Student: The target is the epsilon subunit of F0F1 ATP synthase from Peptacetobacter hominis: MKGGEIMRDSLHVKIMTPDRIFFEGESESVTVKTGGGDRQILLNRRPFSSKINPGIVKLKIDGKEKKLATAGGFINTEYKSVTIVTHYATWETEQA

The starting binder is a nanobody: EVQLVESGGGLVQAGGSLRLSCVASGIPLSRFATAWYRQPPGNERDWVATIFNSDTDYADSVKGRFTVSRDNAKNTLYLQMNSLEPEDTATYYCWDFDEMIWGQGTLVTVSS

The predicted pose of the binder on its target:
């Protein structure tokens, strides 16, 4: 297993909905909406957990921003990983 | 073998209360998020409530009436349902995000 090589510049992100893992992969950052406003999670930052508000979650994958909408849920972060649990998520490619 | 078993459903009059249980075996429920869903007759499965660590979240239609909780010693998820309404009639399912499994469901019927 060569996890250290894969993880040196990115977070391992898992976004889960019922019946499936909606997304699992590497991202340079994750931005979520919390009660205190938007929060950006970067590699090697202090762990936290929070409820997240409905809205846009932003990922940065290979230098490009990808957006998904969630119905809210929970985020748990570690130094090298982010897990989001939500009851609904969809990629924001067809809605402005 | 991982299994979730719901119980506590039944027939209740509007305004009444029920407590549902979901007993897990083969996994500790405290390890990750768990949730209650419900499927009204002839409809899709709807989210009801989720618990993760000590945090909870609820669908708007049940806020203030339903409470999700967990007893780690009994490895059991609960749903306390108060002020029940006929539109709460559904089969209620337990879902575990870690193992990604459903229980078999317990039927709740609320009569007016």
């Amino acid at each position: 297993m060569k996890g250290g090589e894969i993880m040196r510049d990115s977070l391992h992100v898992k976004i889960m909905t019922p019946d499936r893992i909606f997304f699992e992969g590497e991202s340079e950052s994750v931005t979520v909406k919390t009660g205190g406003g938007d929060r950006q999670i970067l590699l090697n930052r202090r762990p936290f957990s929070s409820k997240i508000n409905p809205g846009i979650v932003k990922l940065k994958i290979d230098g490009k921003e990808k957006k998904l909408a969630t119905a809210g849920g929970f985020i748990n972060t570690e130094y090298k990983s982010v897990t989001i649990v939500t009851h609904y998520a969809t990629w924001e490619t067809e809605q402005a | 073998e991982v299994q979730l078993v719901e119980s506590g459903g039944g027939l209740v009059q509007a305004g009444g209360s029920l407590r549902l249980s979901c007993v897990a075996s083969g996994i500790p429920l405290s390890r990750f998020a768990t949730a209650w869903y419900r499927q009204p007759p002839g409809n899709e499965r709807d989210w009801v409530a989720t618990i993760f660590n000590s945090d909870t979240d609820y669908a708007d239609s049940v806020k203030g009436r339903f409470t999700v909780s967990r007893d780690n010693a009994k490895n059991t998820l609960y749903l306390q349902m108060n002020s029940l309404e006929p539109e709460d009639t559904a089969t209620y399912y337990c879902w575990d995000f870690d193992e990604m499994i459903w229980g078999q469901g317990t039927l709740v019927t609320v009569s007016s």

Where do they meet?

Tutor: All structures and binding effects here are computational predictions, with no experimental measurements behind them. Numbering is sequential along each chain, rather than by an antibody scheme.

The site is mostly strands. The binder's CDR2 gathers around target Phe74, with binder Asp57 forming a salt bridge to target Lys51. Phe32 in CDR1 and Phe97 in CDR3 rest on target Met16 and Val85. The binder's Tyr37, Trp95, Met100 and Trp102 line the target's turn from Pro18 to Ile21, and its Trp47 meets target His87. Each round changes the binder and is compared with the baseline, the best design so far.

Student: What happens to the strength of the complex with asparagine 53 to arginine, aspartate 55 to lysine and aspartate 57 to serine?

Tutor: It is predicted to weaken greatly, with no reliable binding pose. Two acids disappear and two positive charges arrive near target Lys51, so repulsion and the loss of its salt bridge partner are plausible causes. The baseline stays.

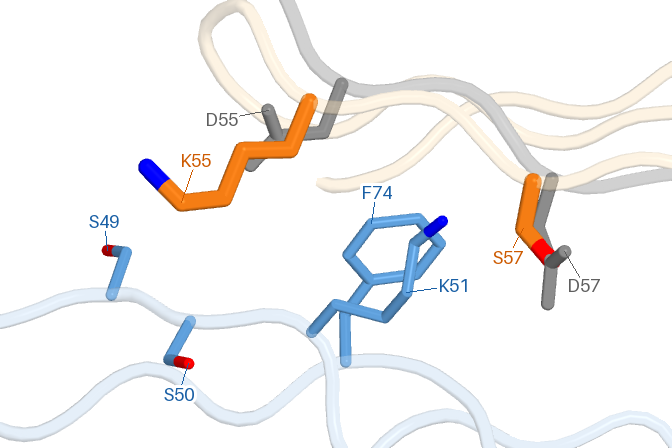
Aspartate 55 to lysine and aspartate 57 to serine near target Lys51 and Phe74, with old side chains gray, new ones orange and target residues blue. Only one of the repeated predictions is pictured each time, with dashes for its possible hydrogen bonds; the text follows the consensus of the predictions, so the two can differ.

Student: Does threonine 50 to asparagine with phenylalanine 52 to leucine gain or lose affinity?

Tutor: It loses predicted affinity and is set aside. Both new residues still touch target Phe74, but position 52 lets go of target Asn76, and binder Asp57 slips off Phe74. The fit there may be looser, though neither change can be blamed alone.

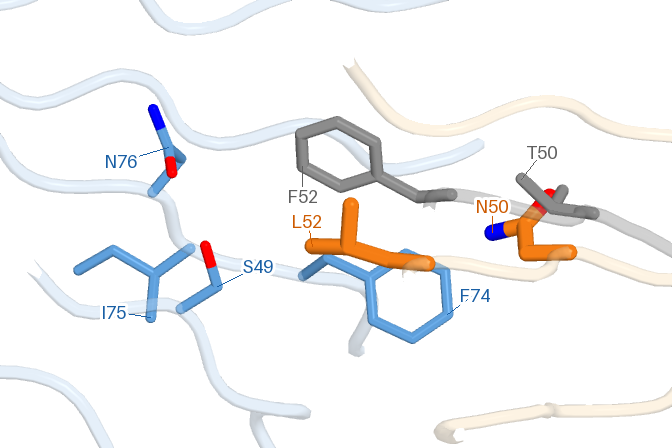
Phenylalanine 52 to leucine and threonine 50 to asparagine beside target Phe74 and Asn76.

Student: Should phenylalanine 32 to asparagine be avoided?

Tutor: Not necessarily; it is predicted to be neutral. The ring lies against target Met16, Thr83 and Val85, while asparagine makes no lasting contact. Those contacts seem dispensable here, but without a gain the baseline keeps Phe32.

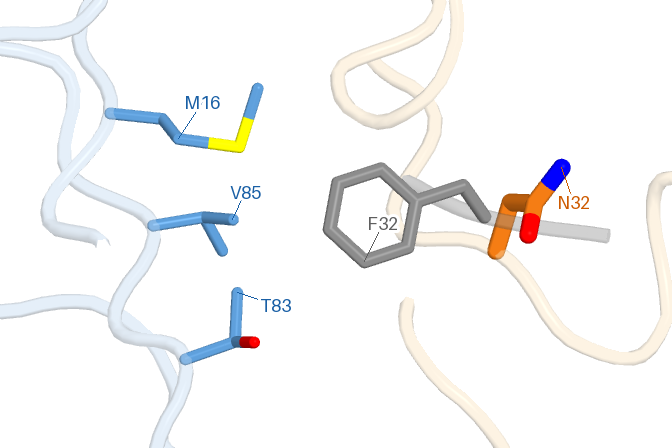
Phenylalanine 32 to asparagine near target Met16, Thr83 and Val85.

Student: What do aspartate 55 to phenylalanine, aspartate 57 to glutamine and tryptophan 95 to glutamate do to the complex?

Tutor: They weaken it sharply in the prediction, leaving its pose uncertain, so none is kept. Glutamine cannot form a salt bridge with target Lys51, and glutamate replaces a large ring on target Pro18 with a negative charge near target Asp19. Either could be costly.

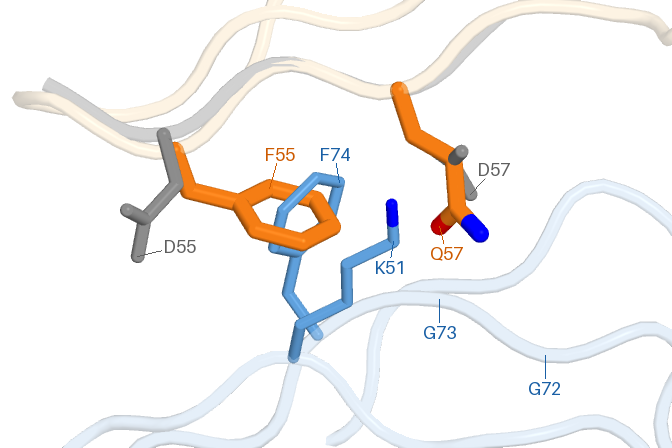
Aspartate 57 to glutamine and aspartate 55 to phenylalanine near target Lys51 and Phe74, with the variant laid onto the baseline's pose.

Student: Is affinity gained or lost with alanine 33 to arginine, phenylalanine 52 to isoleucine and phenylalanine 97 to tyrosine?

Tutor: Much is lost, by prediction, and no trustworthy pose emerges. Binder Ala33 just grazes target Val85, so a long, charged arginine may not fit. The rings on target Phe74 and Met16 change too, which leaves the cause open. The baseline stands.

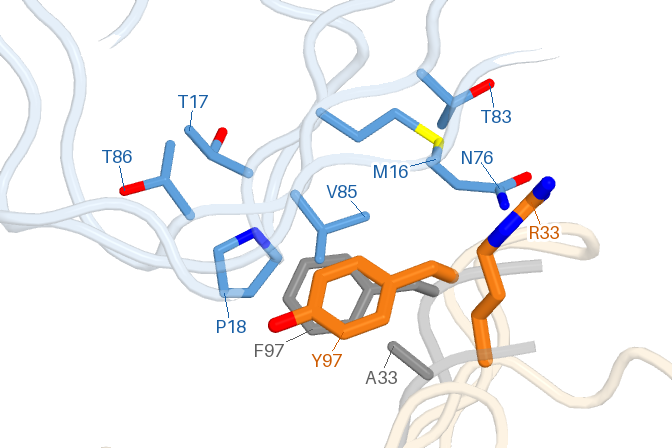
Phenylalanine 97 to tyrosine and alanine 33 to arginine near target Met16, Pro18 and Val85.

Student: Is phenylalanine 52 to methionine one to avoid?

Tutor: Not especially; modelled binding is about the same, and Phe52 stays. Methionine gives up target Asn76 but holds target Phe74, suggesting that a flexible hydrophobic chain can stand in for the ring.

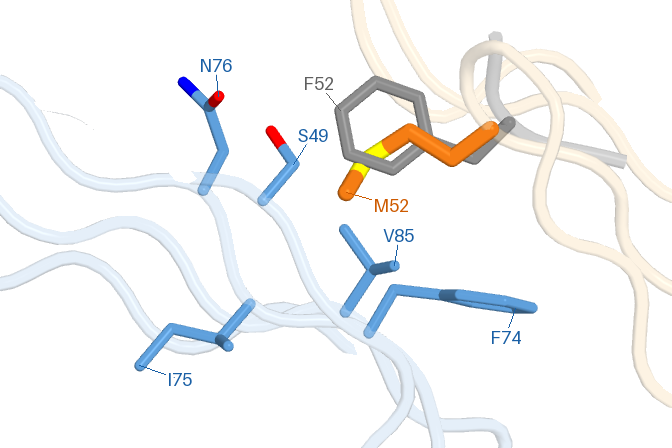
Phenylalanine 52 to methionine beside target Phe74 and Asn76.

Student: How do serine 54 to aspartate, glutamate 99 to lysine and methionine 100 to arginine affect the complex's strength?

Tutor: Nothing notable is predicted, so they are not carried forward. Positions 54 and 99 stay clear of the target. Arginine trades methionine's packing on target Met16 and Ile21 for hydrogen bonds to the target backbone from Thr17 to Arg20. Meanwhile, binder Trp95 and Trp102 lose target Asp19, so gains and losses may cancel.

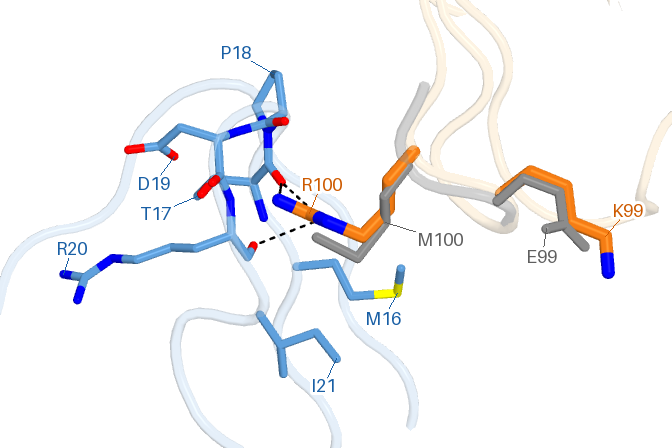
Methionine 100 to arginine and glutamate 99 to lysine, with the target stretch from Met16 to Ile21.

Student: Does asparagine 53 to histidine gain or lose affinity?

Tutor: Neither, according to the prediction. Both side chains only brush target Ser49, so the ring adds no real contact, and the baseline is unchanged.

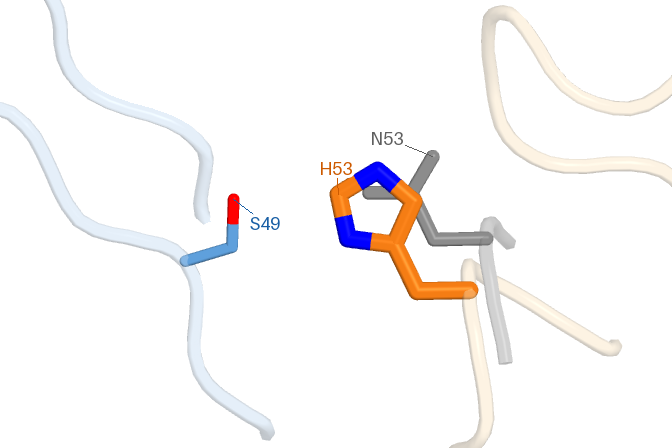
Asparagine 53 to histidine near target Ser49.

Student: Should I avoid combining phenylalanine 32 to tryptophan, threonine 50 to glycine and phenylalanine 97 to asparagine?

Tutor: Yes, predicted binding drops steeply, with no dependable pose. Glycine removes a side chain from target Phe74, asparagine puts a small polar group where a ring covers target Met16 and Val85, and tryptophan may crowd that same patch. Their effects cannot be separated, and all are discarded.

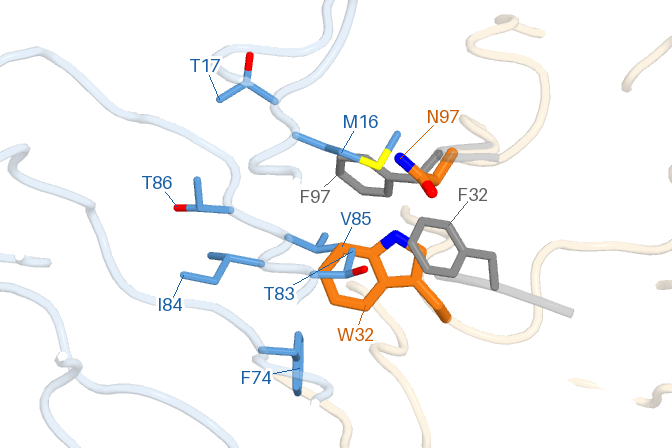
Phenylalanine 32 to tryptophan and phenylalanine 97 to asparagine near target Met16 and Val85, with the variant laid onto the baseline's pose.

Student: What do asparagine 53 to serine and aspartate 57 to asparagine do to the complex?

Tutor: They are predicted to weaken it severely, and the pose is unresolved. Binder Asn53 hardly meets the target, so suspicion falls on position 57, where asparagine keeps aspartate's shape but lacks the charge that pairs with target Lys51. The baseline holds.

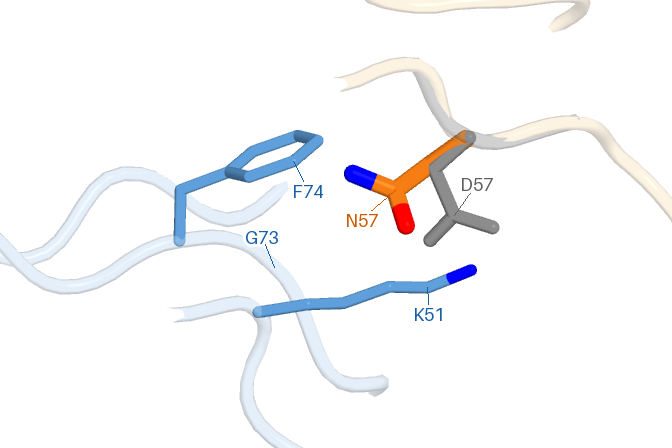
Aspartate 57 to asparagine near target Lys51 and Phe74, with the variant laid onto the baseline's pose.

Student: Does aspartate 55 to glutamate with phenylalanine 97 to tyrosine gain or lose affinity?

Tutor: It gains predicted affinity and becomes the baseline. Glutamate rests on target Phe74 as aspartate does. Tyrosine eases off target Pro18 but keeps Met16, Thr17 and Val85, and adds a hydrogen bond to the backbone of target Thr86. That bond is an appealing explanation, though the two changes come together. Tyrosine's earlier poor showing may therefore reflect its companions at 33 and 52.

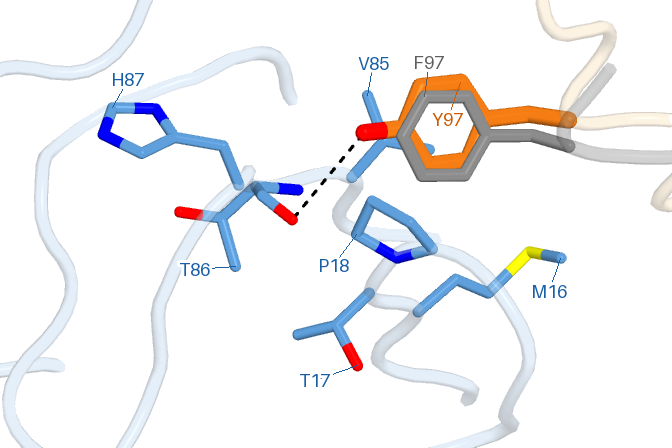
Phenylalanine 97 to tyrosine near target Met16, Val85 and Thr86.

Student: Should glutamate 55 to methionine be avoided?

Tutor: No, it boosts predicted binding and joins the baseline. Methionine keeps target Phe74 and also reaches target Ser49 and Ser50. This single change suggests that a long, uncharged chain suits the edge of that aromatic ring better than an acid does.

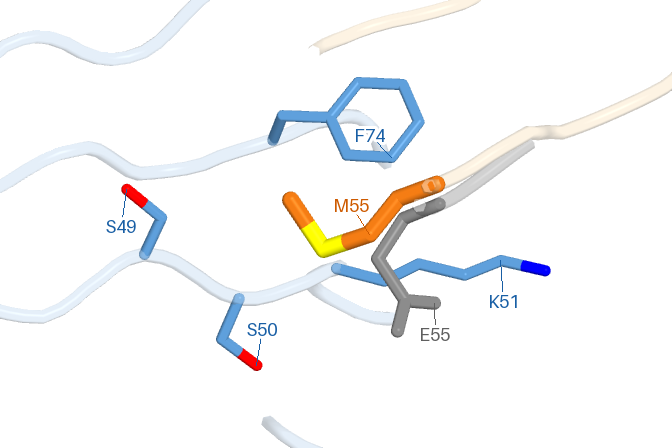
Glutamate 55 to methionine beside target Ser49, Ser50 and Phe74.

Student: What does serine 54 to aspartate do on its own?

Tutor: Nothing notable to the computed strength. Neither residue makes a stable contact with the target, so the charge has no evident partner. Ser54 stays.

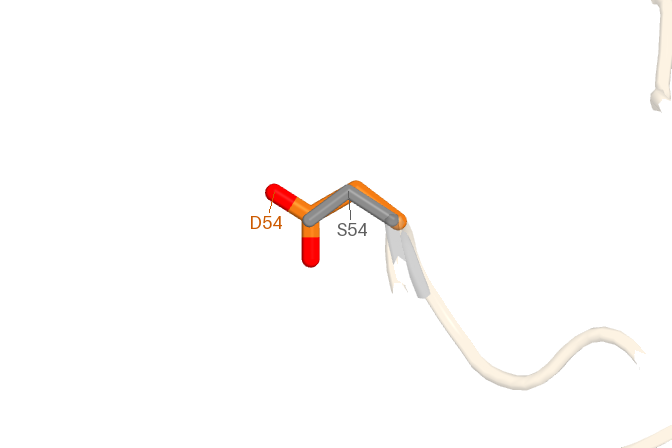
Serine 54 to aspartate, with no target residue close enough to be drawn.

Student: Is affinity gained or lost with phenylalanine 32 to methionine, phenylalanine 52 to tyrosine and tyrosine 97 to phenylalanine?

Tutor: It is predicted to be lost, so the baseline stays. Binder Tyr52 preserves the contacts with target Phe74 and Asn76, while binder Met32 retains only target Met16. Removing the hydroxyl at 97 ends the hydrogen bond to target Thr86, which supports its value without isolating it.

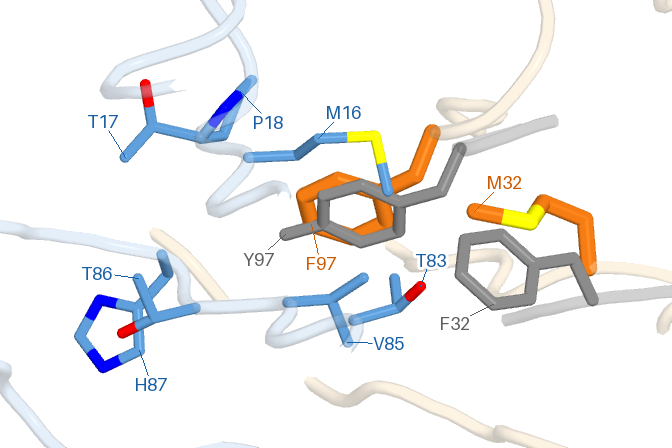
Tyrosine 97 to phenylalanine and phenylalanine 32 to methionine near target Met16, Val85 and Thr86.

Student: Should phenylalanine 32 to isoleucine with methionine 100 to serine be avoided?

Tutor: Yes, modelled binding drops, and neither is kept. Both positions lose their hold on the target. Since asparagine at 32 sheds its contacts at no clear cost, the likelier cause is serine being too short to cover target Met16 and Asp19 through Ile21.

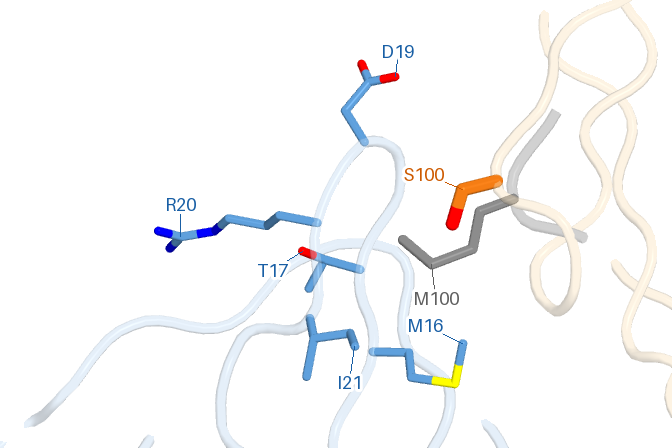
Methionine 100 to serine near target Met16, Arg20 and Ile21.

Student: What do phenylalanine 32 to leucine, asparagine 53 to arginine and glutamate 99 to lysine do to the complex?

Tutor: They strengthen it in the prediction, and all enter the baseline. Leucine keeps target Thr83 and Val85 but leaves Met16, and binder Trp95 loses target Asp19. Arginine turns a glancing touch on target Ser49 into a hydrogen bond, while lysine stays off the target. The new bond may help, but no change earns sole credit. Unlike in the opening round, Arg53 here has Asp57 alongside it.

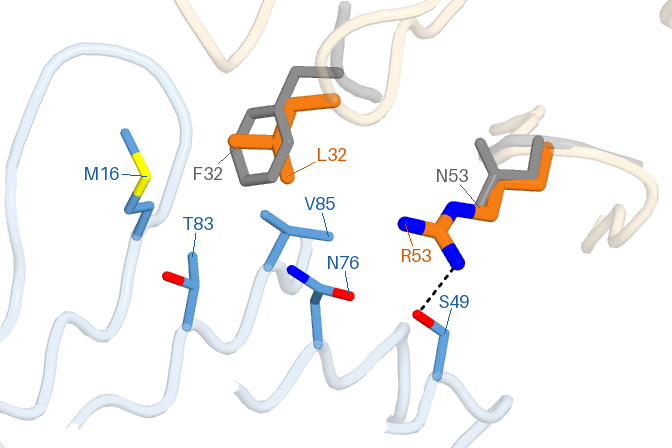
Phenylalanine 32 to leucine and asparagine 53 to arginine near target Ser49, Thr83 and Val85.

Student: Does leucine 32 to isoleucine with tyrosine 97 to leucine gain or lose affinity?

Tutor: It loses a great deal of predicted affinity and is dropped. Isoleucine comes away from the target. Leucine at 97 still touches target Met16 and Val85, but loses Thr17 and the bond to Thr86. Binder Trp102 also releases target Asp19, and despite new contacts elsewhere, the smaller side chain at 97 may unsettle this side of the interface.

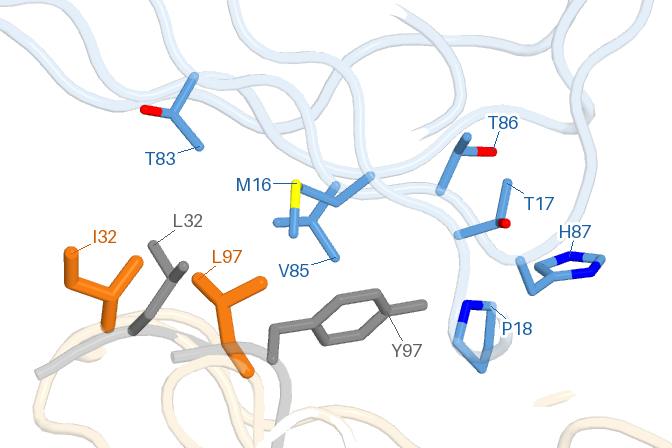
Tyrosine 97 to leucine and leucine 32 to isoleucine near target Met16, Val85 and Thr86.

Student: Should aspartate 57 to glutamate be avoided?

Tutor: Yes, predicted binding drops, so Asp57 stays. Glutamate has the same charge and still touches target Phe74, yet the salt bridge to target Lys51 disappears. Its extra methylene apparently misplaces the carboxylate, so length seems to matter as well as charge.

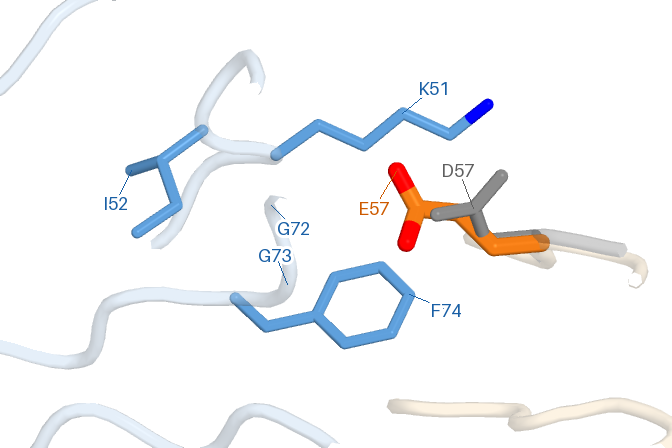
Aspartate 57 to glutamate near target Lys51 and Phe74.

Student: What do methionine 55 to threonine and aspartate 57 to serine do to the complex?

Tutor: They are predicted to weaken it greatly, and the baseline stands. Both touch target Phe74, and threonine picks up target Lys51, but it no longer reaches target Ser49 and Ser50. Serine cannot form the salt bridge. Both losses probably contribute.

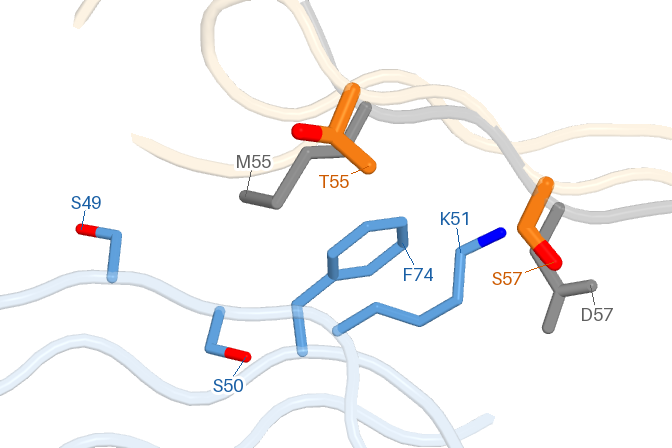
Methionine 55 to threonine and aspartate 57 to serine near target Ser49, Ser50, Lys51 and Phe74.

Student: Which design comes out best overall?

Tutor: The one carrying Leu32, Arg53, Met55, Tyr97 and Lys99. It is predicted to bind far better than the start, with a confidently modelled interface: EVQLVESGGGLVQAGGSLRLSCVASGIPLSRLATAWYRQPPGNERDWVATIFRSMTDYADSVKGRFTVSRDNAKNTLYLQMNSLEPEDTATYYCWDYDKMIWGQGTLVTVSS

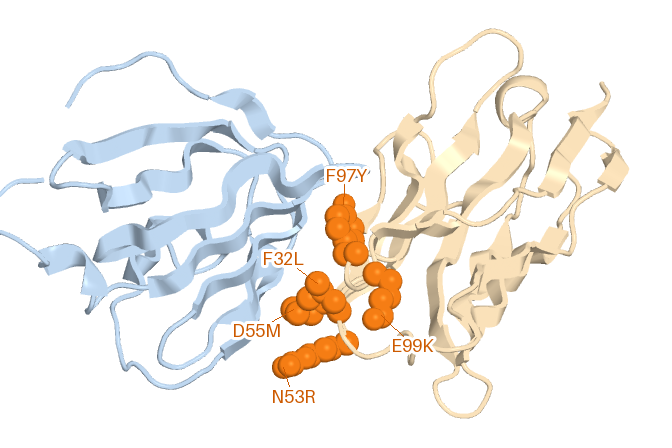
The whole final complex, with the target pale blue, the binder pale orange and side chains that differ from the start as orange spheres.

Student: What does this target want from a binder?

Tutor: The predictions favor a short acid, Asp57, facing target Lys51. Every variant that replaces it fares worse, even with glutamate alone. Around target Phe74, they favor a long, uncharged methionine at binder position 55 and a sizeable hydrophobic residue at 52, phenylalanine or methionine, with Thr50 retained.

Over target Met16 and Val85, they favor tyrosine at 97, whose ring packs while its hydroxyl can reach the backbone of target Thr86. Arg53 offers a hydrogen bond to target Ser49, though its benefit, like tyrosine's, appears only alongside other changes. Along the target's Pro18 turn, the best design keeps Tyr37, Trp95 and Trp102, plus a long side chain at 100, where arginine also seems tolerated.

Binder position 54 looks permissive, 99 makes no steady contact, and 32 can lose its contacts without a clear cost. The predictions argue against neutralizing or lengthening Asp57 and, less certainly, against shrinking the side chains at 55, 97 or 100.